Side-chain swaps in a minibinder against a ThiS family protein

The target is a ThiS family protein from Neorhodopirellula pilleata.

Target sequence: METKSSMKIPTNPSCRILVFGPQALTLQANEALVSNVEFPIRVSDMISELVRQYPALEPSIAVSRLAVNQEFAAPESLIEADDEVALIGLISGG

Starting binder sequence: MSEEEFAELFRKFLRENGYLKPEALPPYADVMFMAYLQEEEGMSEKEALKLLIKFKSVMLRIMEEIRAQ

A model of the two together, with the target as the first chain:
């Protein structure tokens, strides 16, 4: 009794993460869309999932911070579905 | 702060650093501007972050204008 598709029906929302600087250039986009997010989600888990879905961000992620609702957030802080999220890449070297 | 006031301040920052030429404009100028807001305008990190996020599109537009010269 196979139904219409073997692909999982999306049941979880996505998170839009604003990106800046070299990360925006790397992605050729002003935001990264992280799909299939279960809210609430920890900042640390969101960072991990972001890199998993966008491997090109891996080189810079260690020097980046997430801002949640316009405040930098600790790794254990929770992100809710309607939160505004941004990735701020700090500059290493000069 | 209005969009126009922010744009003027961002252009001032770019001019002071010699970034008004395409070959001199670093891709991380928007993040550098966050430091400028704190150091030269006396803003807290929280205040500067809020402006950076609010006016991201303004900074992008100005940087693209410079790159297109």
């Amino acid at each position: 009794m196979e139904t219409k598709s073997s692909m999982k029906i999306p049941t979880n929302p996505s998170c839009r993460i604003l990106v800046f600087g070299p990360q925006a250039l790397t992605l050729q986009a002003n935001e990264a869309l992280v799909s299939n997010v279960e809210f609430p989600i920890r900042v640390s888990d969101m960072i991990s999932e972001l890199v998993r879905q966008y491997p090109a961000l891996e080189p810079s992620i260690a020097v980046s911070r997430l801002a949640v609702n316009q405040e930098f957030a600790a790794p254990e802080s929770l992100i809710e579905a309607d939160d505004e999220v941004a990735l701020i890449g700090l500059i290493s070297g000069g | 702060m209005s969009e126009e006031e922010f744009a003027e301040l961002f252009r001032k920052f770019l001019r002071e650093n010699g970034y008004l030429k395409p070959e001199a404009l670093p891709p991380y100028a928007d993040v550098m501007f966050m430091a400028y807001l704190q150091e030269e305008e006396g803003m807290s990190e929280k205040e500067a972050l809020k402006l950076l996020i609010k006016f991201k599109s303004v900074m992008l537009r100005i940087m693209e204008e410079i790159r297109a010269q």

All structures and changes in binding described here were computed, not measured.

Design 1. The swaps Lys50→Asn and Ile53→Gly replaced a lysine lying against the target's Gln70 and an isoleucine touching its Phe20, Gln70 and Ala86. With both, the binder was predicted to hold the target far less firmly than the starting design, which remained the current lead. No reliable complex emerged. Glycine removes a hydrophobic side chain and tends to loosen a helix, a plausible cause, although Asn50 may have contributed.

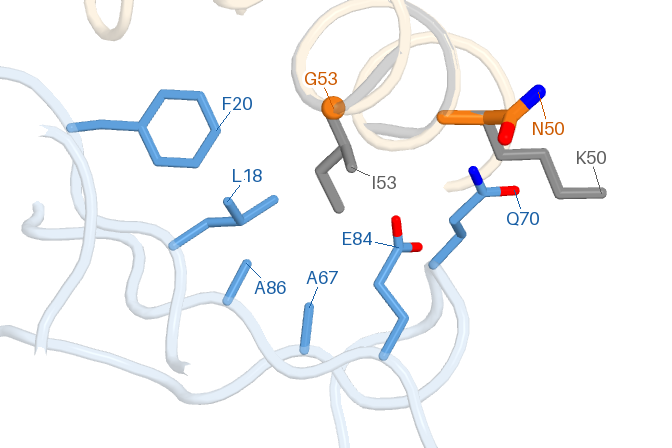
Ile53→Gly and Lys50→Asn overlaid on the starting pose near target Phe20, Gln70 and Ala86, with old side chains gray, new ones orange and target residues blue. The close-ups each come from a single predicted structure, whose polar contacts are dashed; the text goes by what most predictions agree on, which may be fewer bonds.

Design 2. Pro27→Asn changed a loop residue touching the target's Leu25, and Leu49→Pro changed a helical residue touching its Ala67, Gln70, Glu71, Phe72 and Ile88. The model suggested that these swaps left affinity lower than before. Asn27 still met Leu25, but Pro49 reached only Phe72, and the binder's Lys46 lost its salt bridge to Glu71. Proline probably distorted the third helix, though its effect was not isolated.

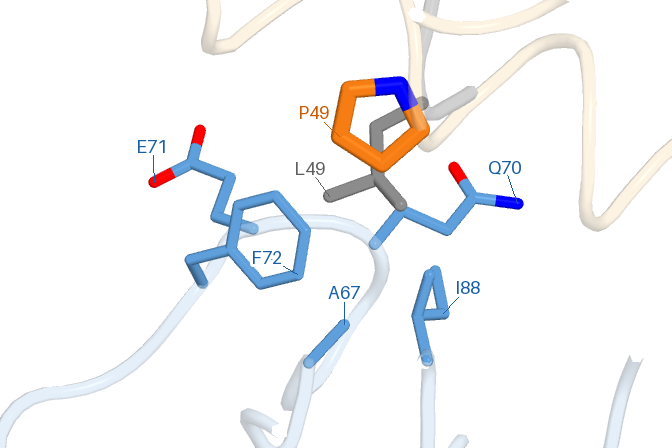
Leu49→Pro beside target Ala67, Gln70, Glu71, Phe72 and Ile88.

Design 3. Leu49→Val shortened the same leucine, while Lys54→Glu reversed a charge that had no steady target contact. The variant was predicted to bind more strongly and became the current lead, carrying both swaps forward. Val49 touched the target's Gln70 and Phe72, Glu54 grazed Gln70, and the binder's Met34 now reached Ile88. A compact hydrophobic residue may have let the helices settle differently, but neither swap could be credited alone.

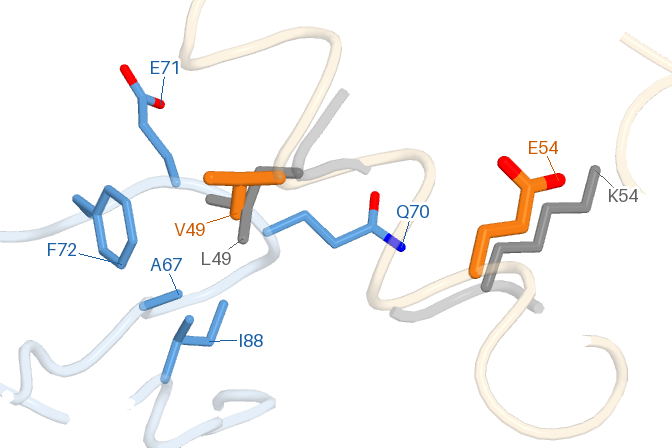
Leu49→Val and Lys54→Glu near target Gln70, Phe72 and Ile88.

Design 4. Leu52→Phe enlarged a residue resting against the target's Phe20 and Ile88. With this swap made, the current lead was expected to remain the better binder. Phe52 kept both partners, but the binder's Asp30 lost its side-on contact with Phe20, suggesting that the larger ring crowded the site.

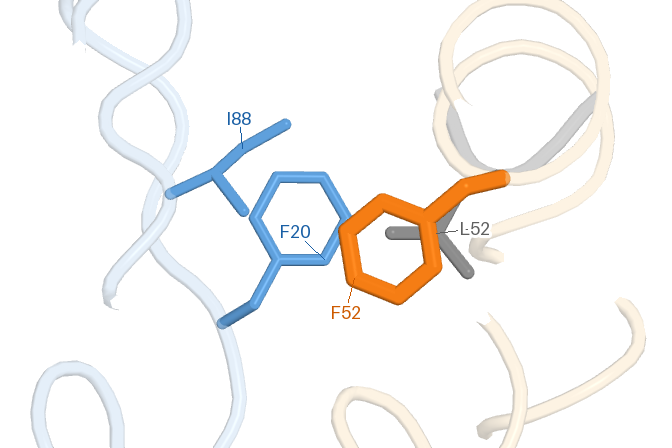
Leu52→Phe beside target Phe20 and Ile88.

Design 5. Leu52→Ala trimmed that leucine instead, and Glu54→Leu replaced the glutamate at the edge of the target's Gln70. In the prediction, this binder held the target less firmly than the current lead. Ala52 only brushed Phe20 and no longer reached Ile88, while Leu54 remained marginal. Lost hydrophobic contact at position 52 was the likelier cause.

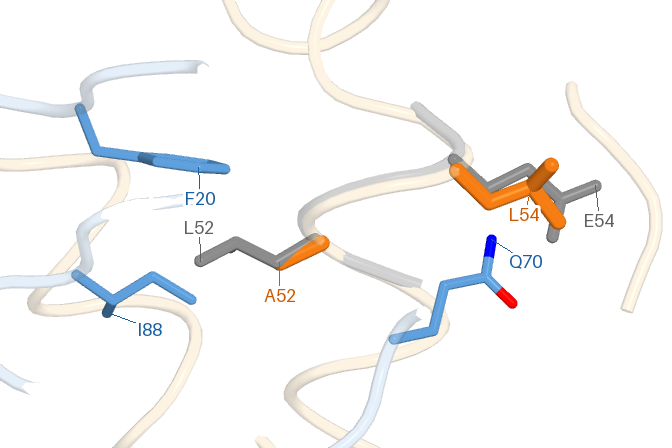
Leu52→Ala and Glu54→Leu near target Phe20, Gln70 and Ile88.

Design 6. Pro27→Asp altered the contact with the target's Leu25, and Glu45→Phe removed a glutamate that formed a salt bridge with its Arg65 and leaned on its Phe72. The model put affinity far lower than before and found no dependable binding arrangement. Phenylalanine cannot supply the charge that paired with Arg65, and aspartate is a poor partner for leucine, so either swap could have hurt.

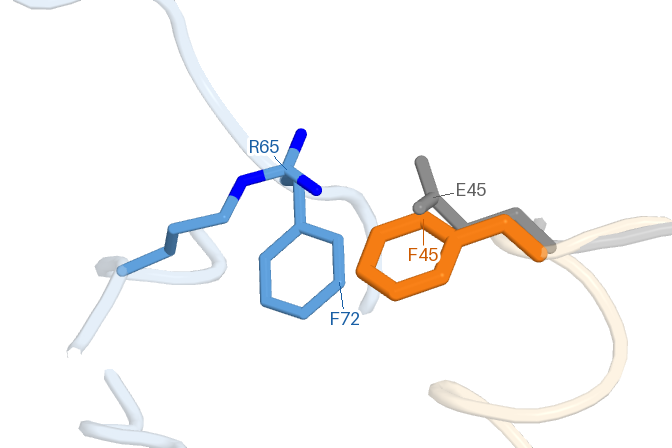
Glu45→Phe overlaid on the current lead's pose, beside target Arg65 and Phe72.

Design 7. Asp30→Asn neutralized a binder residue that touched the target's Phe20 and hydrogen-bonded to the backbone of its Gly21. It came with Leu52→Ala, at the contact with Phe20 and Ile88. The variant was computed to bind far less strongly than the current lead, and its placement was uncertain. Ala52 had been less costly in design 5, which cast suspicion on Asn30: an amide generally accepts a backbone hydrogen bond more weakly than a carboxylate.

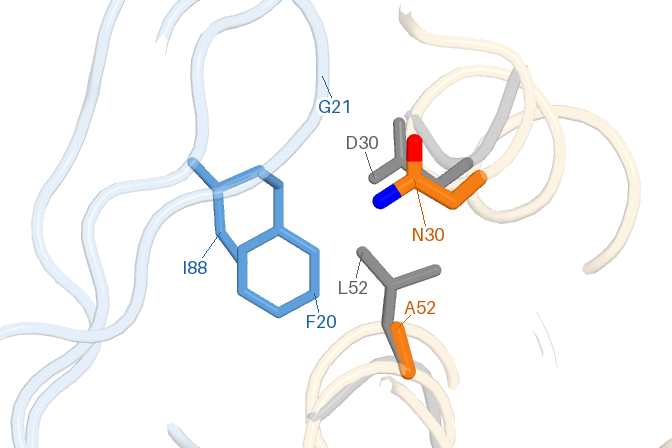
Asp30→Asn and Leu52→Ala overlaid on the current lead's pose, near target Phe20, Gly21 and Ile88.

Design 8. Glu45→Tyr was a single swap at the residue contacting the target's Arg65 and Phe72. The current lead was predicted to stay the better binder by a wide margin. The variant could not be positioned with confidence. An aromatic ring evidently made a poor substitute, probably because it added bulk while removing the salt bridge.

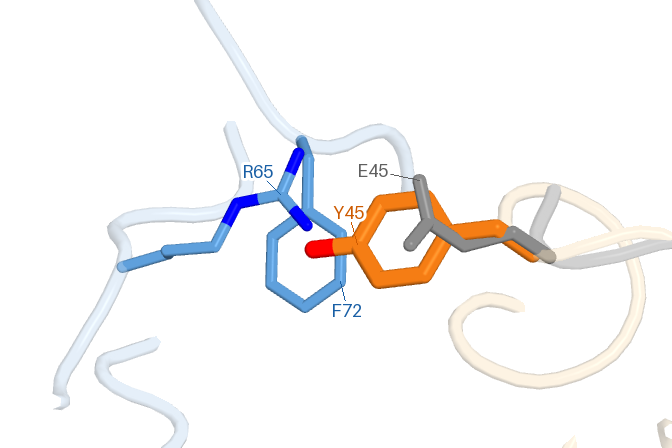
Glu45→Tyr overlaid on the current lead's pose, beside target Arg65 and Phe72.

Design 9. Glu45→Leu put a nonpolar residue of similar size at the same site. With it, the modelled binder held the target less firmly. Leu45 kept the Phe72 contact but lost the salt bridge to Arg65, and new contacts from the binder's Tyr28, Val31 and Val49 did not compensate. The swaps at position 45 together suggested that charge mattered and that aromatic bulk carried a further cost.

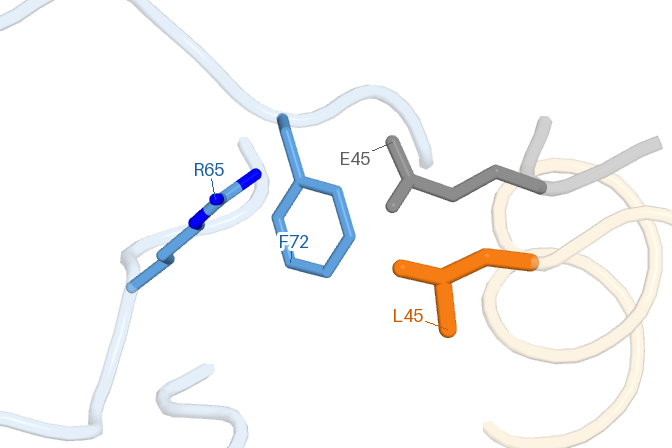
Glu45→Leu beside target Arg65 and Phe72.

Design 10. Lys46→Arg exchanged a residue that lay against the target's Glu71 and formed a salt bridge with it, and Glu54→Ser shortened the residue skimming its Gln70. The model suggested that affinity stayed about where it was, and the current lead was retained. Arg46 preserved the salt bridge, the binder's Lys50 added another to Glu71, and Ser54 hydrogen-bonded to Gln70. Such polar contacts may gain little because they compete with water.

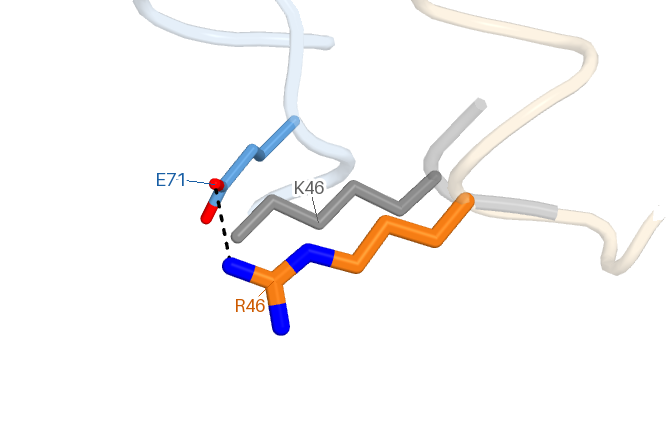
Lys46→Arg beside target Glu71.

Design 11. Val49→Ser replaced a residue touching the target's Gln70 and Phe72, and Leu52→Met replaced the one touching its Phe20 and Ile88. Predicted binding was far weaker than that of the current lead, with no trustworthy structure for the complex. A hydroxyl beside Phe72 and a more flexible chain beside Phe20 could each have weakened the hydrophobic fit.

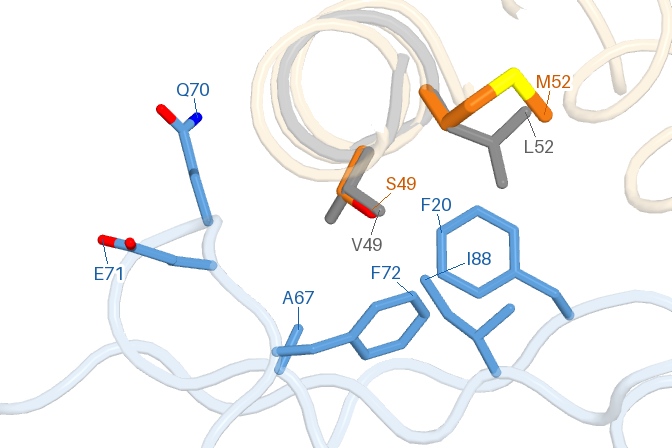
Val49→Ser and Leu52→Met overlaid on the current lead's pose, near target Phe20, Gln70, Phe72 and Ile88.

Design 12. Val31→Met lengthened a residue that only skimmed the target's Phe20, Gly21 and Ile88 through Ile91. Lys56→Arg replaced a lysine that touched Phe20 and hydrogen-bonded to the backbone of Val19. With these swaps, the current lead was predicted to be far outperformed, and the variant took its place. Met31 settled against the target's Phe20, Gly21, Pro22 and Ile91. Arg56 lay against its Leu18, Phe20 and Asn30 and hydrogen-bonded to the backbone of that asparagine. Longer reach on both sides of Phe20 probably helped, though the two contributions were not separated. The gain came even though the binder's Lys46 lost its salt bridge to Glu71.

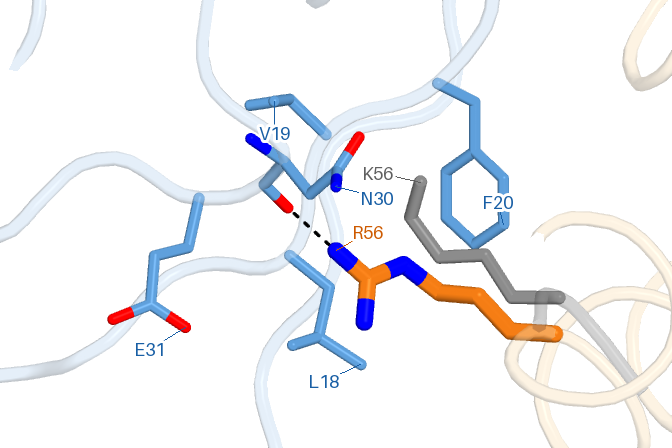
Lys56→Arg near target Leu18, Val19, Phe20 and Asn30.

Design 13. Leu52→Gln placed an amide where leucine met the target's Phe20. The binder was predicted to hold the target far less firmly, and no credible complex was obtained. Burying a polar group at this hydrophobic contact was the likely penalty.

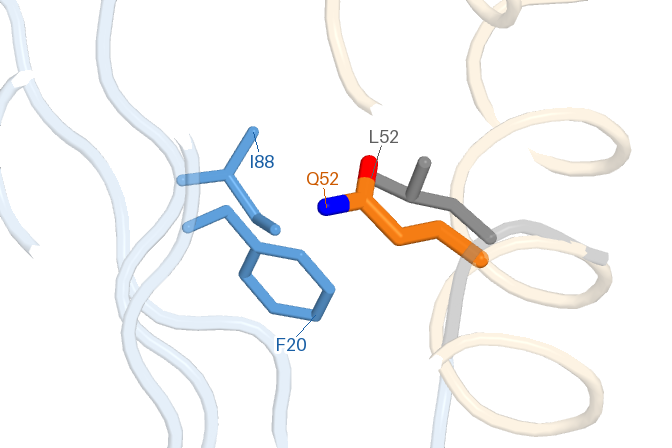
Leu52→Gln overlaid on the current lead's pose, beside target Phe20 and Ile88.

Design 14. Met34→Gln and Leu60→Thr replaced residues touching the target's Ile88 and Asn30, respectively. The model suggested that they left affinity far lower than before, and it gave no firm binding arrangement. Both swaps made a hydrophobic contact more polar, so either could have been responsible.

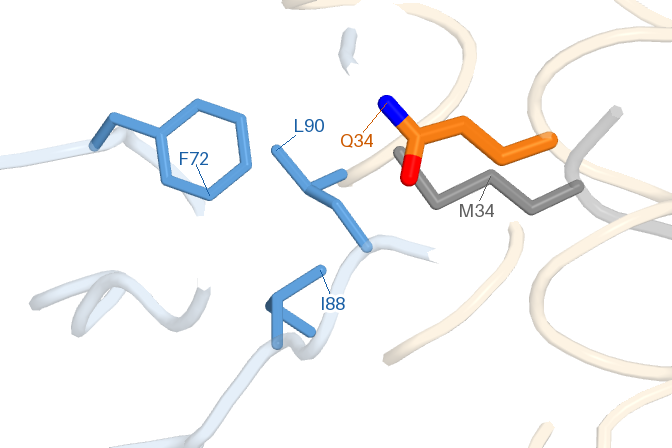
Met34→Gln near target Phe72, Ile88 and Leu90.

Design 15. Met34→Phe put an aromatic ring in place of the methionine touching the target's Ile88. The variant was computed to bind more strongly and became the current lead. Phe34 contacted the target's Phe72 and Leu90 instead, while the binder's Met31 lost touch with Gly21. The gain belonged to this swap alone, and probably reflected a rigid ring fitting well against two hydrophobic neighbors.

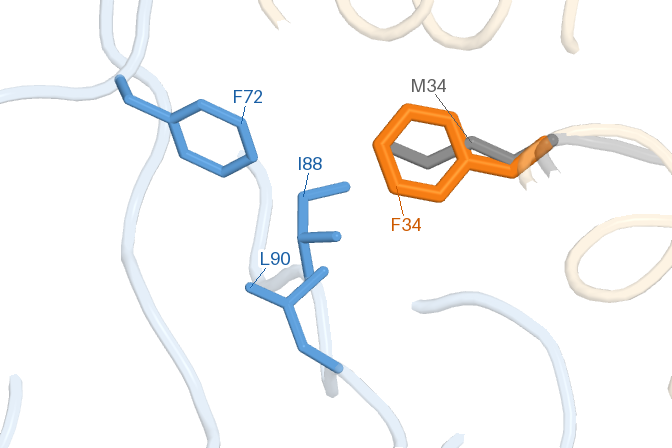
Met34→Phe near target Phe72, Ile88 and Leu90.

Design 16. Asp30→Asn again changed the binder's contact with the target's Phe20 and Gly21 backbone, this time with Lys50→Ala at the contact with its Gln70. The current lead was expected to remain much the better binder. The variant had no well-defined position on the target. The resemblance to design 7 pointed again to the loss of aspartate, although that swap was never tested alone.

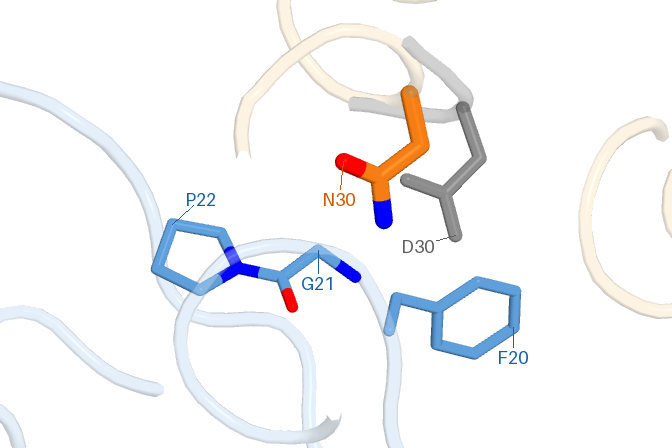
Asp30→Asn overlaid on the current lead's pose, near target Phe20, Gly21 and Pro22.

Design 17. Lys50→Asn and Glu54→Tyr changed two residues facing the target's Gln70, the first lying against it and the second scarcely reaching it. With both, the binder was predicted to hold the target less firmly than the current lead. Asn50 hydrogen-bonded to Gln70 and Tyr54 rested against it, but the binder's Phe34 lost its contact with Leu90. That loss may have outweighed the additions, though the contacts gave no clear explanation.

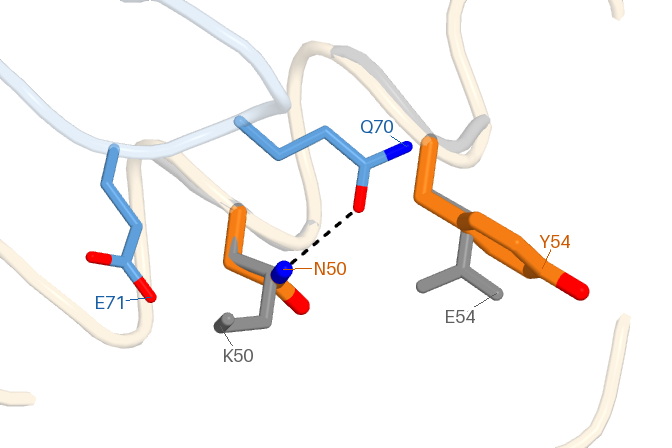
Lys50→Asn and Glu54→Tyr beside target Gln70 and Glu71.

Design 15 was the best overall, combining Val31→Met, Met34→Phe, Leu49→Val, Lys54→Glu and Lys56→Arg. It was predicted to bind far more strongly than the starting design, with a confidently modelled interface.

Final binder sequence: MSEEEFAELFRKFLRENGYLKPEALPPYADMMFFAYLQEEEGMSEKEAVKLLIEFRSVMLRIMEEIRAQ

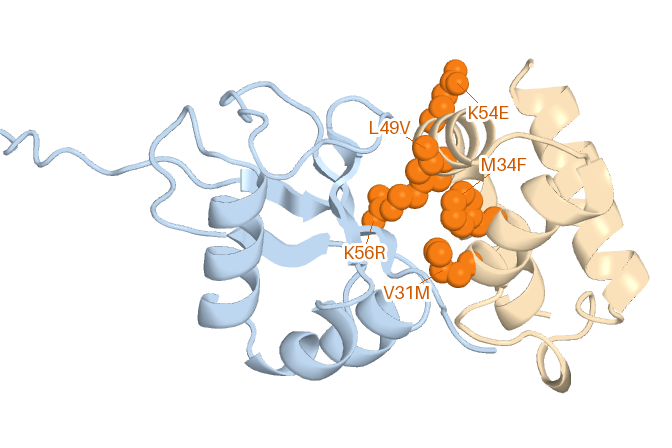
The final complex, with the target pale blue, the binder pale orange and side chains that differ from the start shown as orange spheres.

The predictions favored a binder that surrounded the target's Phe20 with hydrophobic side chains: methionine at 31, leucine at 52 and isoleucine at 53. Arginine at 56 extended this patch to the target's Leu18 and Asn30, although it and Met31 were only assessed together. Across the target's Phe72, Ile88 and Leu90, the predictions favored phenylalanine at binder position 34 and a compact nonpolar residue such as valine at 49. They also favored two acidic anchors, Glu45 for the target's Arg65 and, less directly shown, Asp30 for its Gly21 backbone.

The predictions disfavored neutralizing those anchors, especially with an aromatic residue at 45, and making position 52 larger, smaller or polar. Paired swaps also argued against polar residues at 34, 49 or 60, and against proline or glycine in the third helix. Extra polar contacts to the target's Gln70 and Glu71 brought no predicted gain.